# A helical minibinder against ribosomal protein bL9

The target is bL9, a protein of the large ribosomal subunit, here from candidate-phyla bacteria.

Target sequence: MKLILTKDVQELGKEGETIEVKDGYARNWLIPQGFACIYNKTNLKIYEERKKVAERKLTKEKSKAETVKSRIESLSITVPMEAGENNRLFGSVSPGLISEALKREGYKIDHKFIIIDEPVKELGVYTVKICLHPDVYANLKVWVVSKEEI

The site spans strands carrying Thr78, Val125, Lys141 and Trp143, loops around Ser76, Asn87 and Glu122, and helical residues such as Ser74 and Glu149. A 94-residue minibinder faces it with two helices.

Starting binder: QSKLLRRFRSNSEAAISILEEQLRLVEEADEEEAREGRFQIRRELRLALRLVKRFFRKLRKTDKEERRRARRLFNEFQRKVRALWRRAARRRRA

Co-folded model of the target and the binder:
């Protein structure tokens, strides 16, 4: 029986490939589980339409995140902190402080999506990561400066 | 001894890198976005200069060899800041 794979199946092929298998395997497992459909003009047309819709949705979701990433990466924020003469902060820069600074710039990003790899304990220039999507991370430039110099 | 110099170099290079990237984006943007971006970049250039100068002042109190290296790096930083300032002041040609 000739089938169109609708998902990657180990040892059989990749999504969209045409395969030939025993009828029982097709009818009792591959087709009911949604891994393949019968090869004919109707199913090929249906598969192509579903693939187009799925690709548009995936592209749209990732594209939205990439657009936000582009805007964030063109941005830099200023986090005023109290610091001593040795440039050491009296506190630390938290994801919450960065979230608030982003909010002032018009970006509503929950602090749990803001990733600071190492504690910021000194004045300086830093890059932090923002998770916008499982596959999309933005690098935000952060100026940690003295409150006295604002 | 070299901790202070590494921090100074790191902050100087990061600041310049950030500003260079932002200025490239502004130079590619339309005139309305570019105008706002150039204004913001000039403010950030002043901020970078103040921050890096604060680190430089710490290095002037170290040994003579580190002071000389810090002075050279600071002069290079200042030249890059002036170049970026001139670029940020330029308008897009029609």
């Amino acid at each position: 029986m000739k089938l169109i794979l609708t998902k990657d199946v180990q040892e059989l092929g990749k999504e969209g490939e045409t395969i030939e298998v025993k009828d029982g395997y097709a009818r009792n497992w591959l087709i009911p589980q949604g891994f393949a459909c019968i090869y004919n003009k109707t199913n090929l047309k249906i598969y192509e339409e579903r693939k187009k819709v799925a690709e548009r949705k995936l592209t749209k979701e990732k594209s939205k995140a990439e657009t936000v990433k582009s805007r964030i990466e063109s941005l830099s924020i200023t986090v005023p902190m109290e610091a001593g003469e040795n440039n050491r902060l009296f506190g630390s820069v938290s994801p919450g402080l960065i979230s608030e600074a982003l909010k002032r710039e018009g970006y509503k990003i929950d602090h749990k999506f803001i990733i600071i790899d190492e504690p910021v304990k000194e004045l300086g220039v830093y890059t932090v990561k923002i998770c916008l999507h499982p596959d999309v991370y933005a690098n935000l430039k952060v100026w940690v400066v003295s409150k006295e110099e604002i | 001894q070299s901790k202070l110099l590494r921090r100074f170099r790191s902050n100087s290079e990061a600041a310049i890198s950030i500003l260079e990237e932002q200025l490239r984006l502004v130079e590619e943007a339309d005139e309305e976005e570019a105008r706002e971006g150039r204004f913001q970049i000039r403010r950030e250039l002043r901020l970078a200069l103040r921050l890096v100068k604060r680190f430089f002042r710490k290095l002037r109190k170290t040994d003579k060899e580190e002071r000389r290296r810090a002075r050279r790096l600071f002069n290079e930083f200042q030249r890059k800041v002036r170049a970026l300032w001139r670029r940020a002041a330029r308008r897009r040609r029609a």

The structures and binding effects below, however plausible, are only predictions. Each step mutates the reference, meaning the best design so far, and is compared with it.

## The central contacts

The F55K variant of the binder is predicted to lose much of its affinity. Phe55, on helix 2, packs against the target's Asn87, Glu122 and Leu123, whereas the lysine variant has no reliable bound structure. A flexible, charged chain probably fills this spot less well than a flat ring.

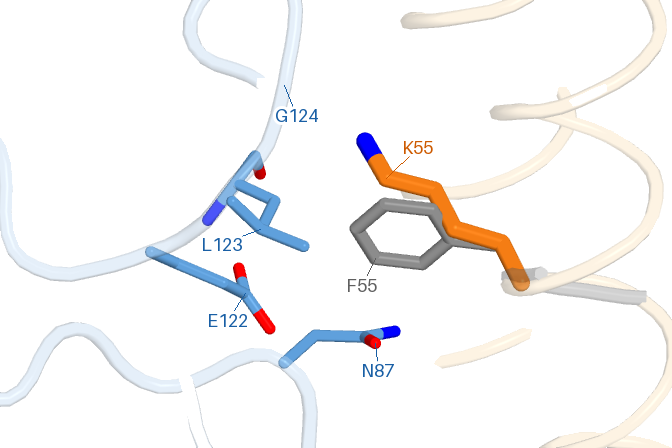
F55K overlaid on the reference pose near target Asn87, Glu122 and Leu123, with the old side chain gray, the new one orange and target residues blue. Only one of the repeated predictions is pictured each time, with dashes for its possible hydrogen bonds; the discussion ignores those that don't recur across predictions.

Variant I18Q is computed to be strongly affinity-lowering. Ile18, on helix 1, rests against the target's Lys141, and with glutamine no convincing complex forms. The neutral amide may give up greasy contact with the lysine's carbon chain without offering a charge in return.

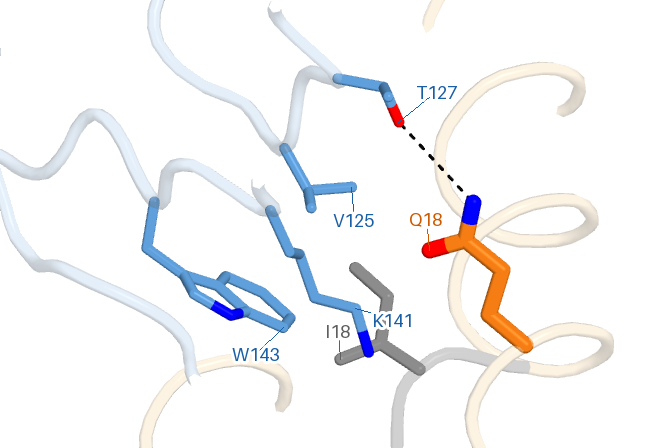
I18Q near target Val125, Lys141 and Trp143.

Our model estimates that N11S greatly diminishes binding. Asn11, on helix 1, hydrogen-bonds to the backbone of target Val125. Serine may be too short to reach, but the variant's placement is too uncertain to confirm that.

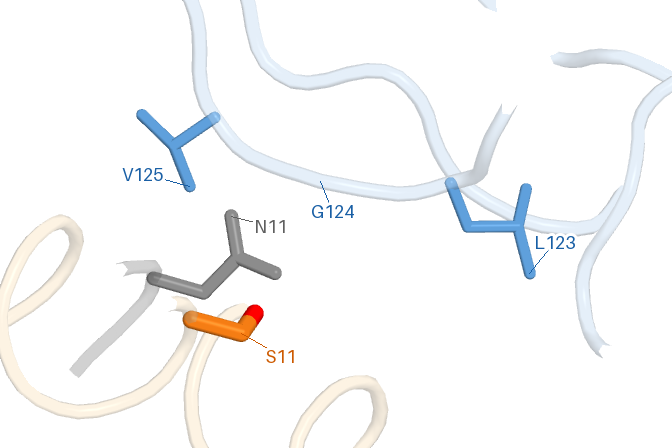
N11S beside target Leu123, Gly124 and Val125.

The R7K+A15I+I18D variant is predicted to keep its affinity, and the starting design remains the reference. Lys7 preserves the salt bridge to target Glu122 but drops arginine's hydrogen bonds to Leu123 and Tyr126. Ile15 touches target Val125 instead of Trp143, and Asp18 forms a salt bridge with Lys141, so position 18 can be polar in this combination. The binder's Asn11 bond also disappears, so that bond alone may not explain the serine result.

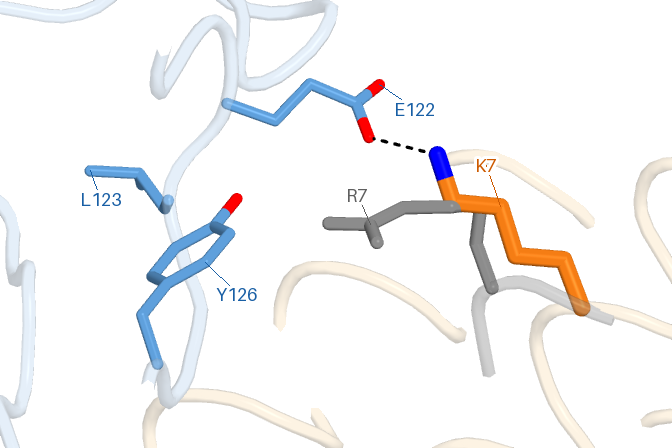
R7K near target Glu122, Leu123 and Tyr126.

## The Glu85 to Asn87 loop

Variant K58Y is computed to be affinity-enhancing and becomes the reference. On helix 2, Lys58 touches only the target's Asn86, while tyrosine covers both Glu85 and Asn86. Its broad ring plausibly gives the loop more surface to rest on. The binder's Arg7 also reaches the Asn86 backbone, although Asn11, Ala14 and Ala15 lose contacts.

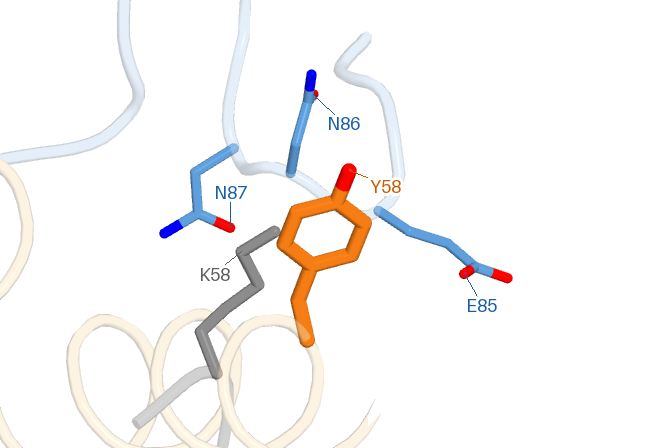
K58Y beside target Glu85, Asn86 and Asn87.

Our model estimates that T62K leaves binding about the same, and it is not kept. Neither threonine nor lysine makes lasting contact with the target from this point on helix 2, so the added charge seems to find no partner.

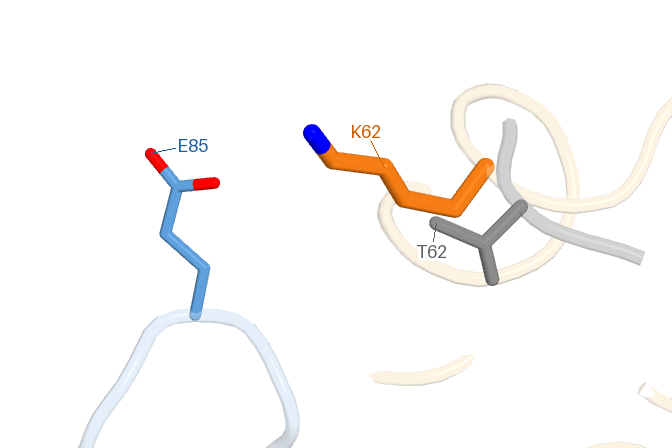
T62K with target Glu85.

The Q22H+R54K+Y58F variant is predicted to lose affinity heavily. In the reference, Gln22 hydrogen-bonds to target Lys141, and Arg54 bonds to the Gly84 backbone and Asn87 while pairing with Glu148 and Glu149. Lysine cannot easily match arginine's spread of hydrogen bonds, and Phe58 lacks tyrosine's hydroxyl. No dependable complex emerges, and the blame cannot be divided.

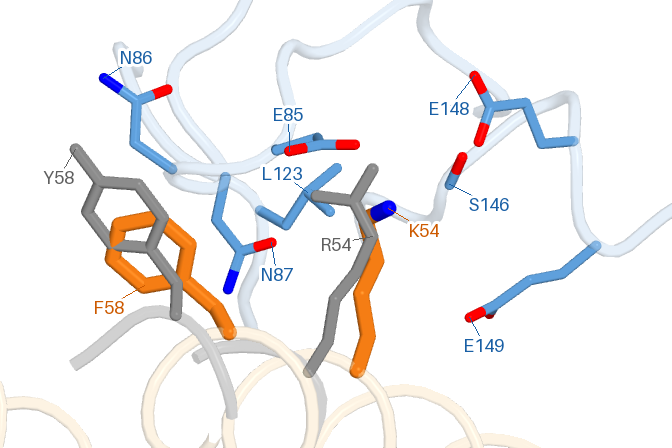
R54K and Y58F near target Glu85, Asn87, Glu148 and Glu149.

Variant R7E+Q40A+Y58R is computed to be strongly affinity-lowering, with no settled binding position. Glu7 reverses the charge facing target Glu122, Ala40 cannot make glutamine's hydrogen bond to the Ser74 backbone, and Arg58 removes the ring from the loop. Charge repulsion is a plausible contributor, though not isolated here.

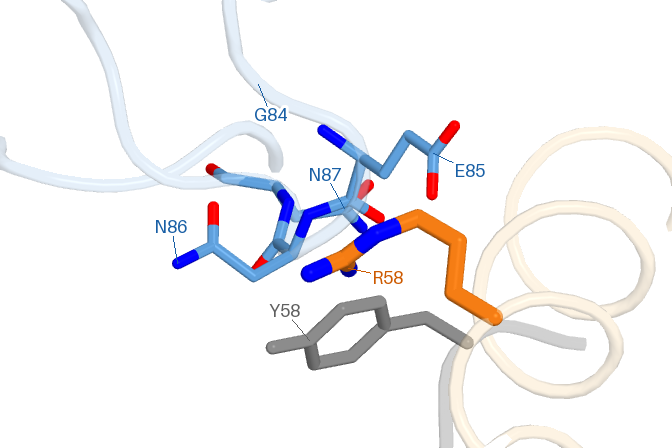
Y58R overlaid on the reference pose near target Glu85, Asn86 and Asn87.

## Ser76 and the Trp143 strand

Our model estimates that R43N+E44R+A48H sharply diminishes binding. On helix 2, Arg43 and Glu44 both hydrogen-bond to target Ser76, Glu44 pairs with Lys141, and Ala48 lies against Trp143. The variant finds no credible fit, perhaps because Arg44 repels the lysine, His48 crowds the tryptophan or Asn43 falls short.

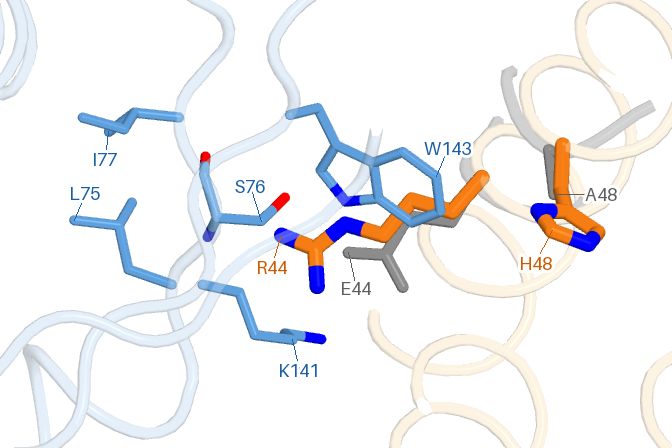
E44R and A48H overlaid on the reference pose near target Ser76, Lys141 and Trp143.

The R43V+A48S+Y58L variant is predicted to lose much of its affinity and cannot be placed reliably. Valine's side chain cannot hydrogen-bond to target Ser76, serine brings a polar group to Trp143, and leucine replaces the ring against Glu85 and Asn86. Any of these could contribute.

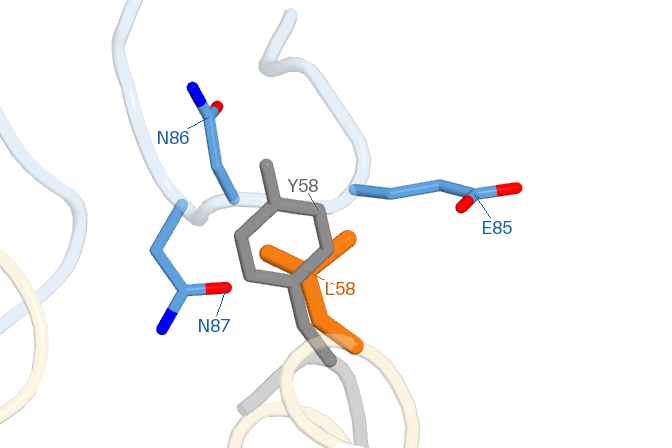
Y58L overlaid on the reference pose near target Glu85, Asn86 and Asn87.

## Lys141 and Glu149

Variant Q22S+E36R+R50I is computed to be affinity-enhancing, and all three mutations enter the reference. Ser22 keeps the hydrogen bond to target Lys141, and position 36 has no lasting contact before or after. Ile50 packs against target Glu149, which Arg50 only grazed, and the binder's Arg57 gains a salt bridge to that glutamate. A snugger fit there may help, but no mutation is tested alone.

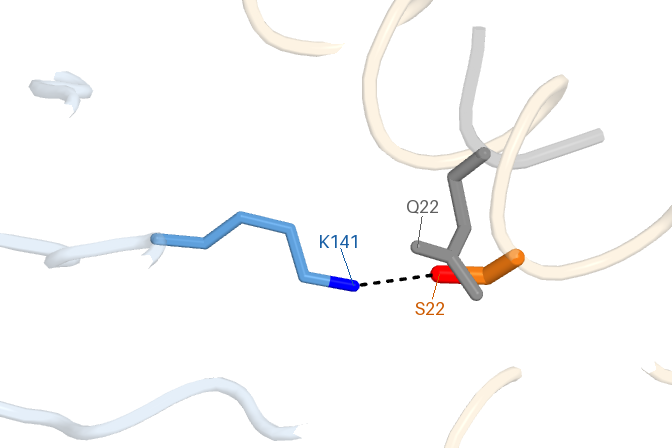
Q22S with target Lys141.

Our model estimates that A14R+A15P+R54I greatly diminishes binding, leaving no trustworthy complex. Ala14 and Ala15 sit against target Val125 and Trp143, where arginine may be too bulky and proline may distort helix 1. Ile54 also cannot supply arginine's polar bonds to Gly84, Asn87 and Glu149.

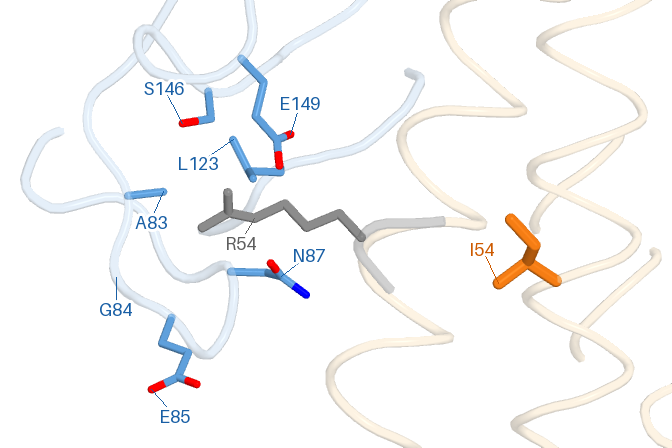
R54I overlaid on the reference pose near target Gly84, Asn87 and Glu149.

## From Trp143 to Ser74

The A15I+A48G+T62K variant is predicted to keep its affinity and is set aside. Ile15 packs on target Trp143 as alanine does, Gly48 nearly loses contact with that ring, and Lys62 again finds no partner. The binder's Leu19 regains contact with Trp143, which may offset the missing methyl group.

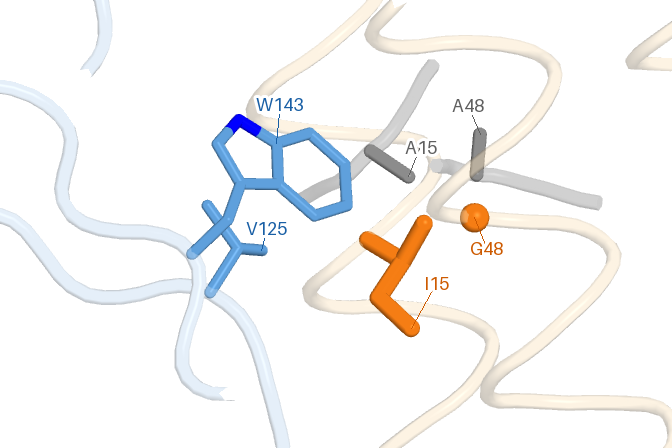
A15I and A48G beside target Val125 and Trp143.

Variant A15I+Q40W+Y58T is computed to be affinity-preserving, so the reference stands. Ile15 again meets target Trp143. Trp40 packs against Ser74, Leu75 and Glu105 where glutamine made only glancing contact, while Thr58 largely lets go of the Glu85 loop. A gain at one end may balance a loss at the other, and tyrosine is evidently dispensable in this combination.

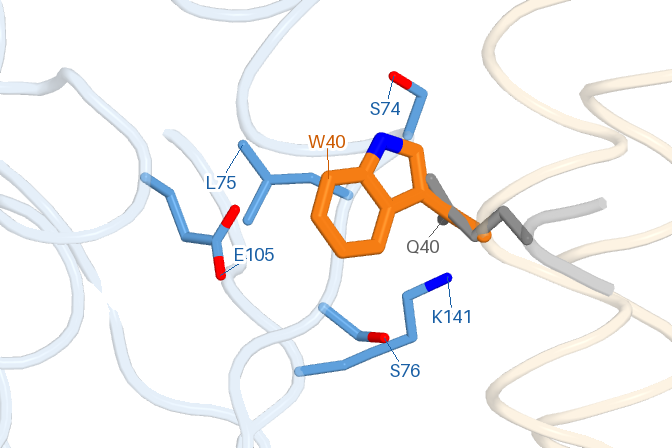
Q40W near target Ser74, Leu75 and Glu105.

Our model estimates that R7K+L25N+G37F boosts binding, and this variant becomes the reference. Lys7 holds the salt bridge to target Glu122 but gives up the bond to the Asn86 backbone. Positions 25 and 37 had no stable contacts; now Asn25 brushes target Ser74 and Phe37 packs against it. The binder's Glu21 takes over from Glu44 in pairing with Lys141. The added aromatic surface is a plausible benefit, though the credit cannot be separated.

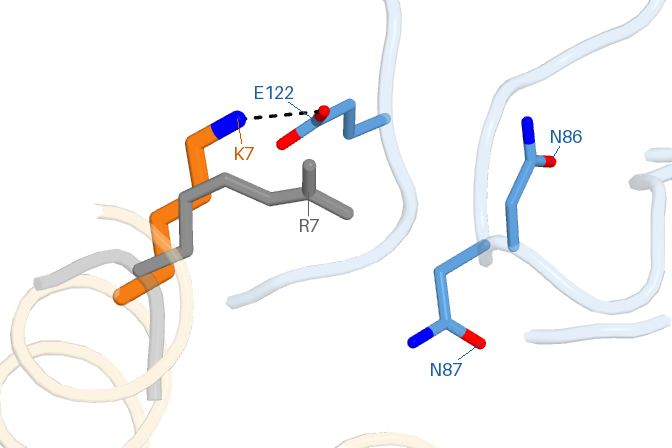
R7K near target Asn86, Asn87 and Glu122.

## The strands and their neighboring loops

The E21Q+L51I+F55H variant is predicted to keep its affinity and is not adopted. Gln21 loses the salt bridge to target Lys141. Ile51 trades leucine's contact with Leu123 for Val125, Trp143 and Val145, retaining Gly124. His55 still packs on Asn87 and adds hydrogen bonds to it and to the Leu123 backbone. Given the earlier lysine result, ring shape may matter more at position 55 than greasiness.

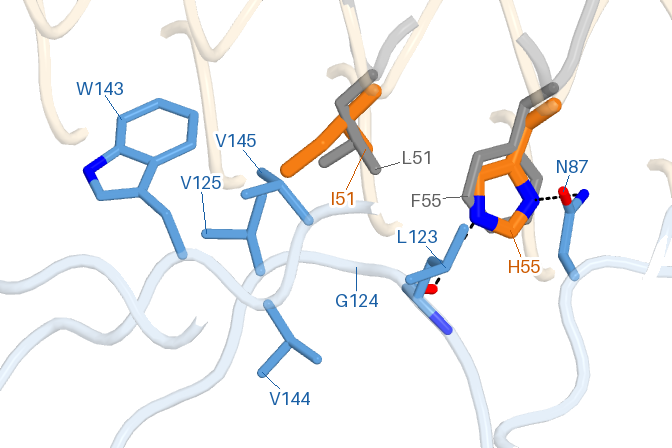
L51I and F55H near target Asn87, Leu123, Val125 and Trp143.

Variant K7R+R43L+L51A is computed to be strongly affinity-lowering and yields no convincing complex. Arg7 served in earlier references, so suspicion falls mainly on the other two mutations. Leu43 cannot make arginine's hydrogen bonds to the target's Ser76 backbone and Thr78, and Ala51 probably leaves a gap over Leu123 and Gly124.

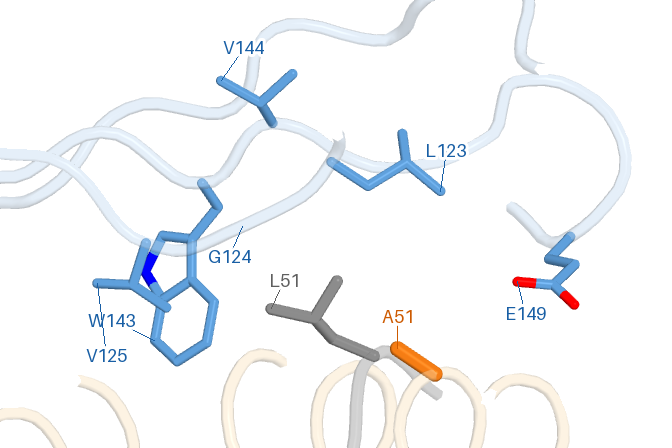
L51A overlaid on the reference pose near target Leu123, Gly124 and Trp143.

Our model estimates that I18P+A48L+Y58E greatly diminishes binding. Pro18 still touches target Lys141 but loses Trp143, and may bend helix 1. Leu48 stays against Trp143, though its bulk could displace neighbors, since the binder's Leu47 leaves Thr78 and Val145. Glu58 makes no lasting contact, perhaps repelled by target Glu85.

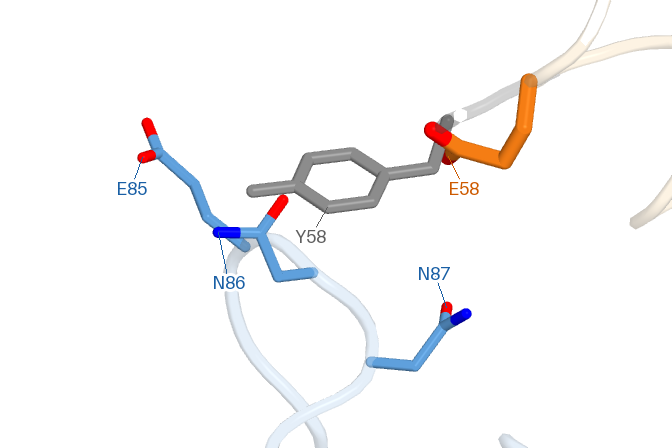
Y58E beside target Glu85, Asn86 and Asn87.

## What this target wants

The best design carries R7K+Q22S+L25N+E36R+G37F+R50I+K58Y. It is predicted to bind far better than the start, with a confidently modelled interface.

Final binder: QSKLLRKFRSNSEAAISILEESLRNVEEADEEEARRFRFQIRRELRLALILVKRFFRYLRKTDKEERRRARRLFNEFQRKVRALWRRAARRRRA

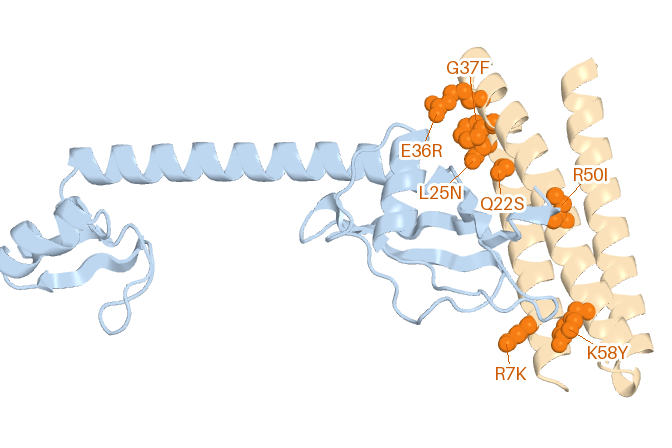
The final complex, with the target pale blue, the binder pale orange and side chains that differ from the start as orange spheres.

The predictions favor a nonpolar center over the target's Gly124, Val125 and Trp143, supplied by the binder's Ala14, Ala15, Ile18, Leu47 and Leu51. Position 15 also accepts isoleucine, while position 48 fares best with alanine or glycine. They favor a ring at position 55 and tyrosine at 58 against the Glu85 to Asn87 loop. Phe37 by target Ser74 and Ile50 by Glu149 extend the packing, though each arrives alongside other mutations.

Around that center, the favored binder has Asn11 by the Val125 backbone, a positive charge at position 7 for Glu122, and an acidic partner for Lys141. It keeps Arg43 for the target's Ser76 and Thr78, and Arg54 for Gly84, Asn87 and Glu149. Every variant replacing either arginine fares badly, although always with other changes.

The clearest mutations to avoid are F55K, I18Q and N11S, each damaging alone in the predictions. The combined steps also caution against proline in helix 1, bulk at position 48, shrinking Leu51 and placing like charges opposite the target's own.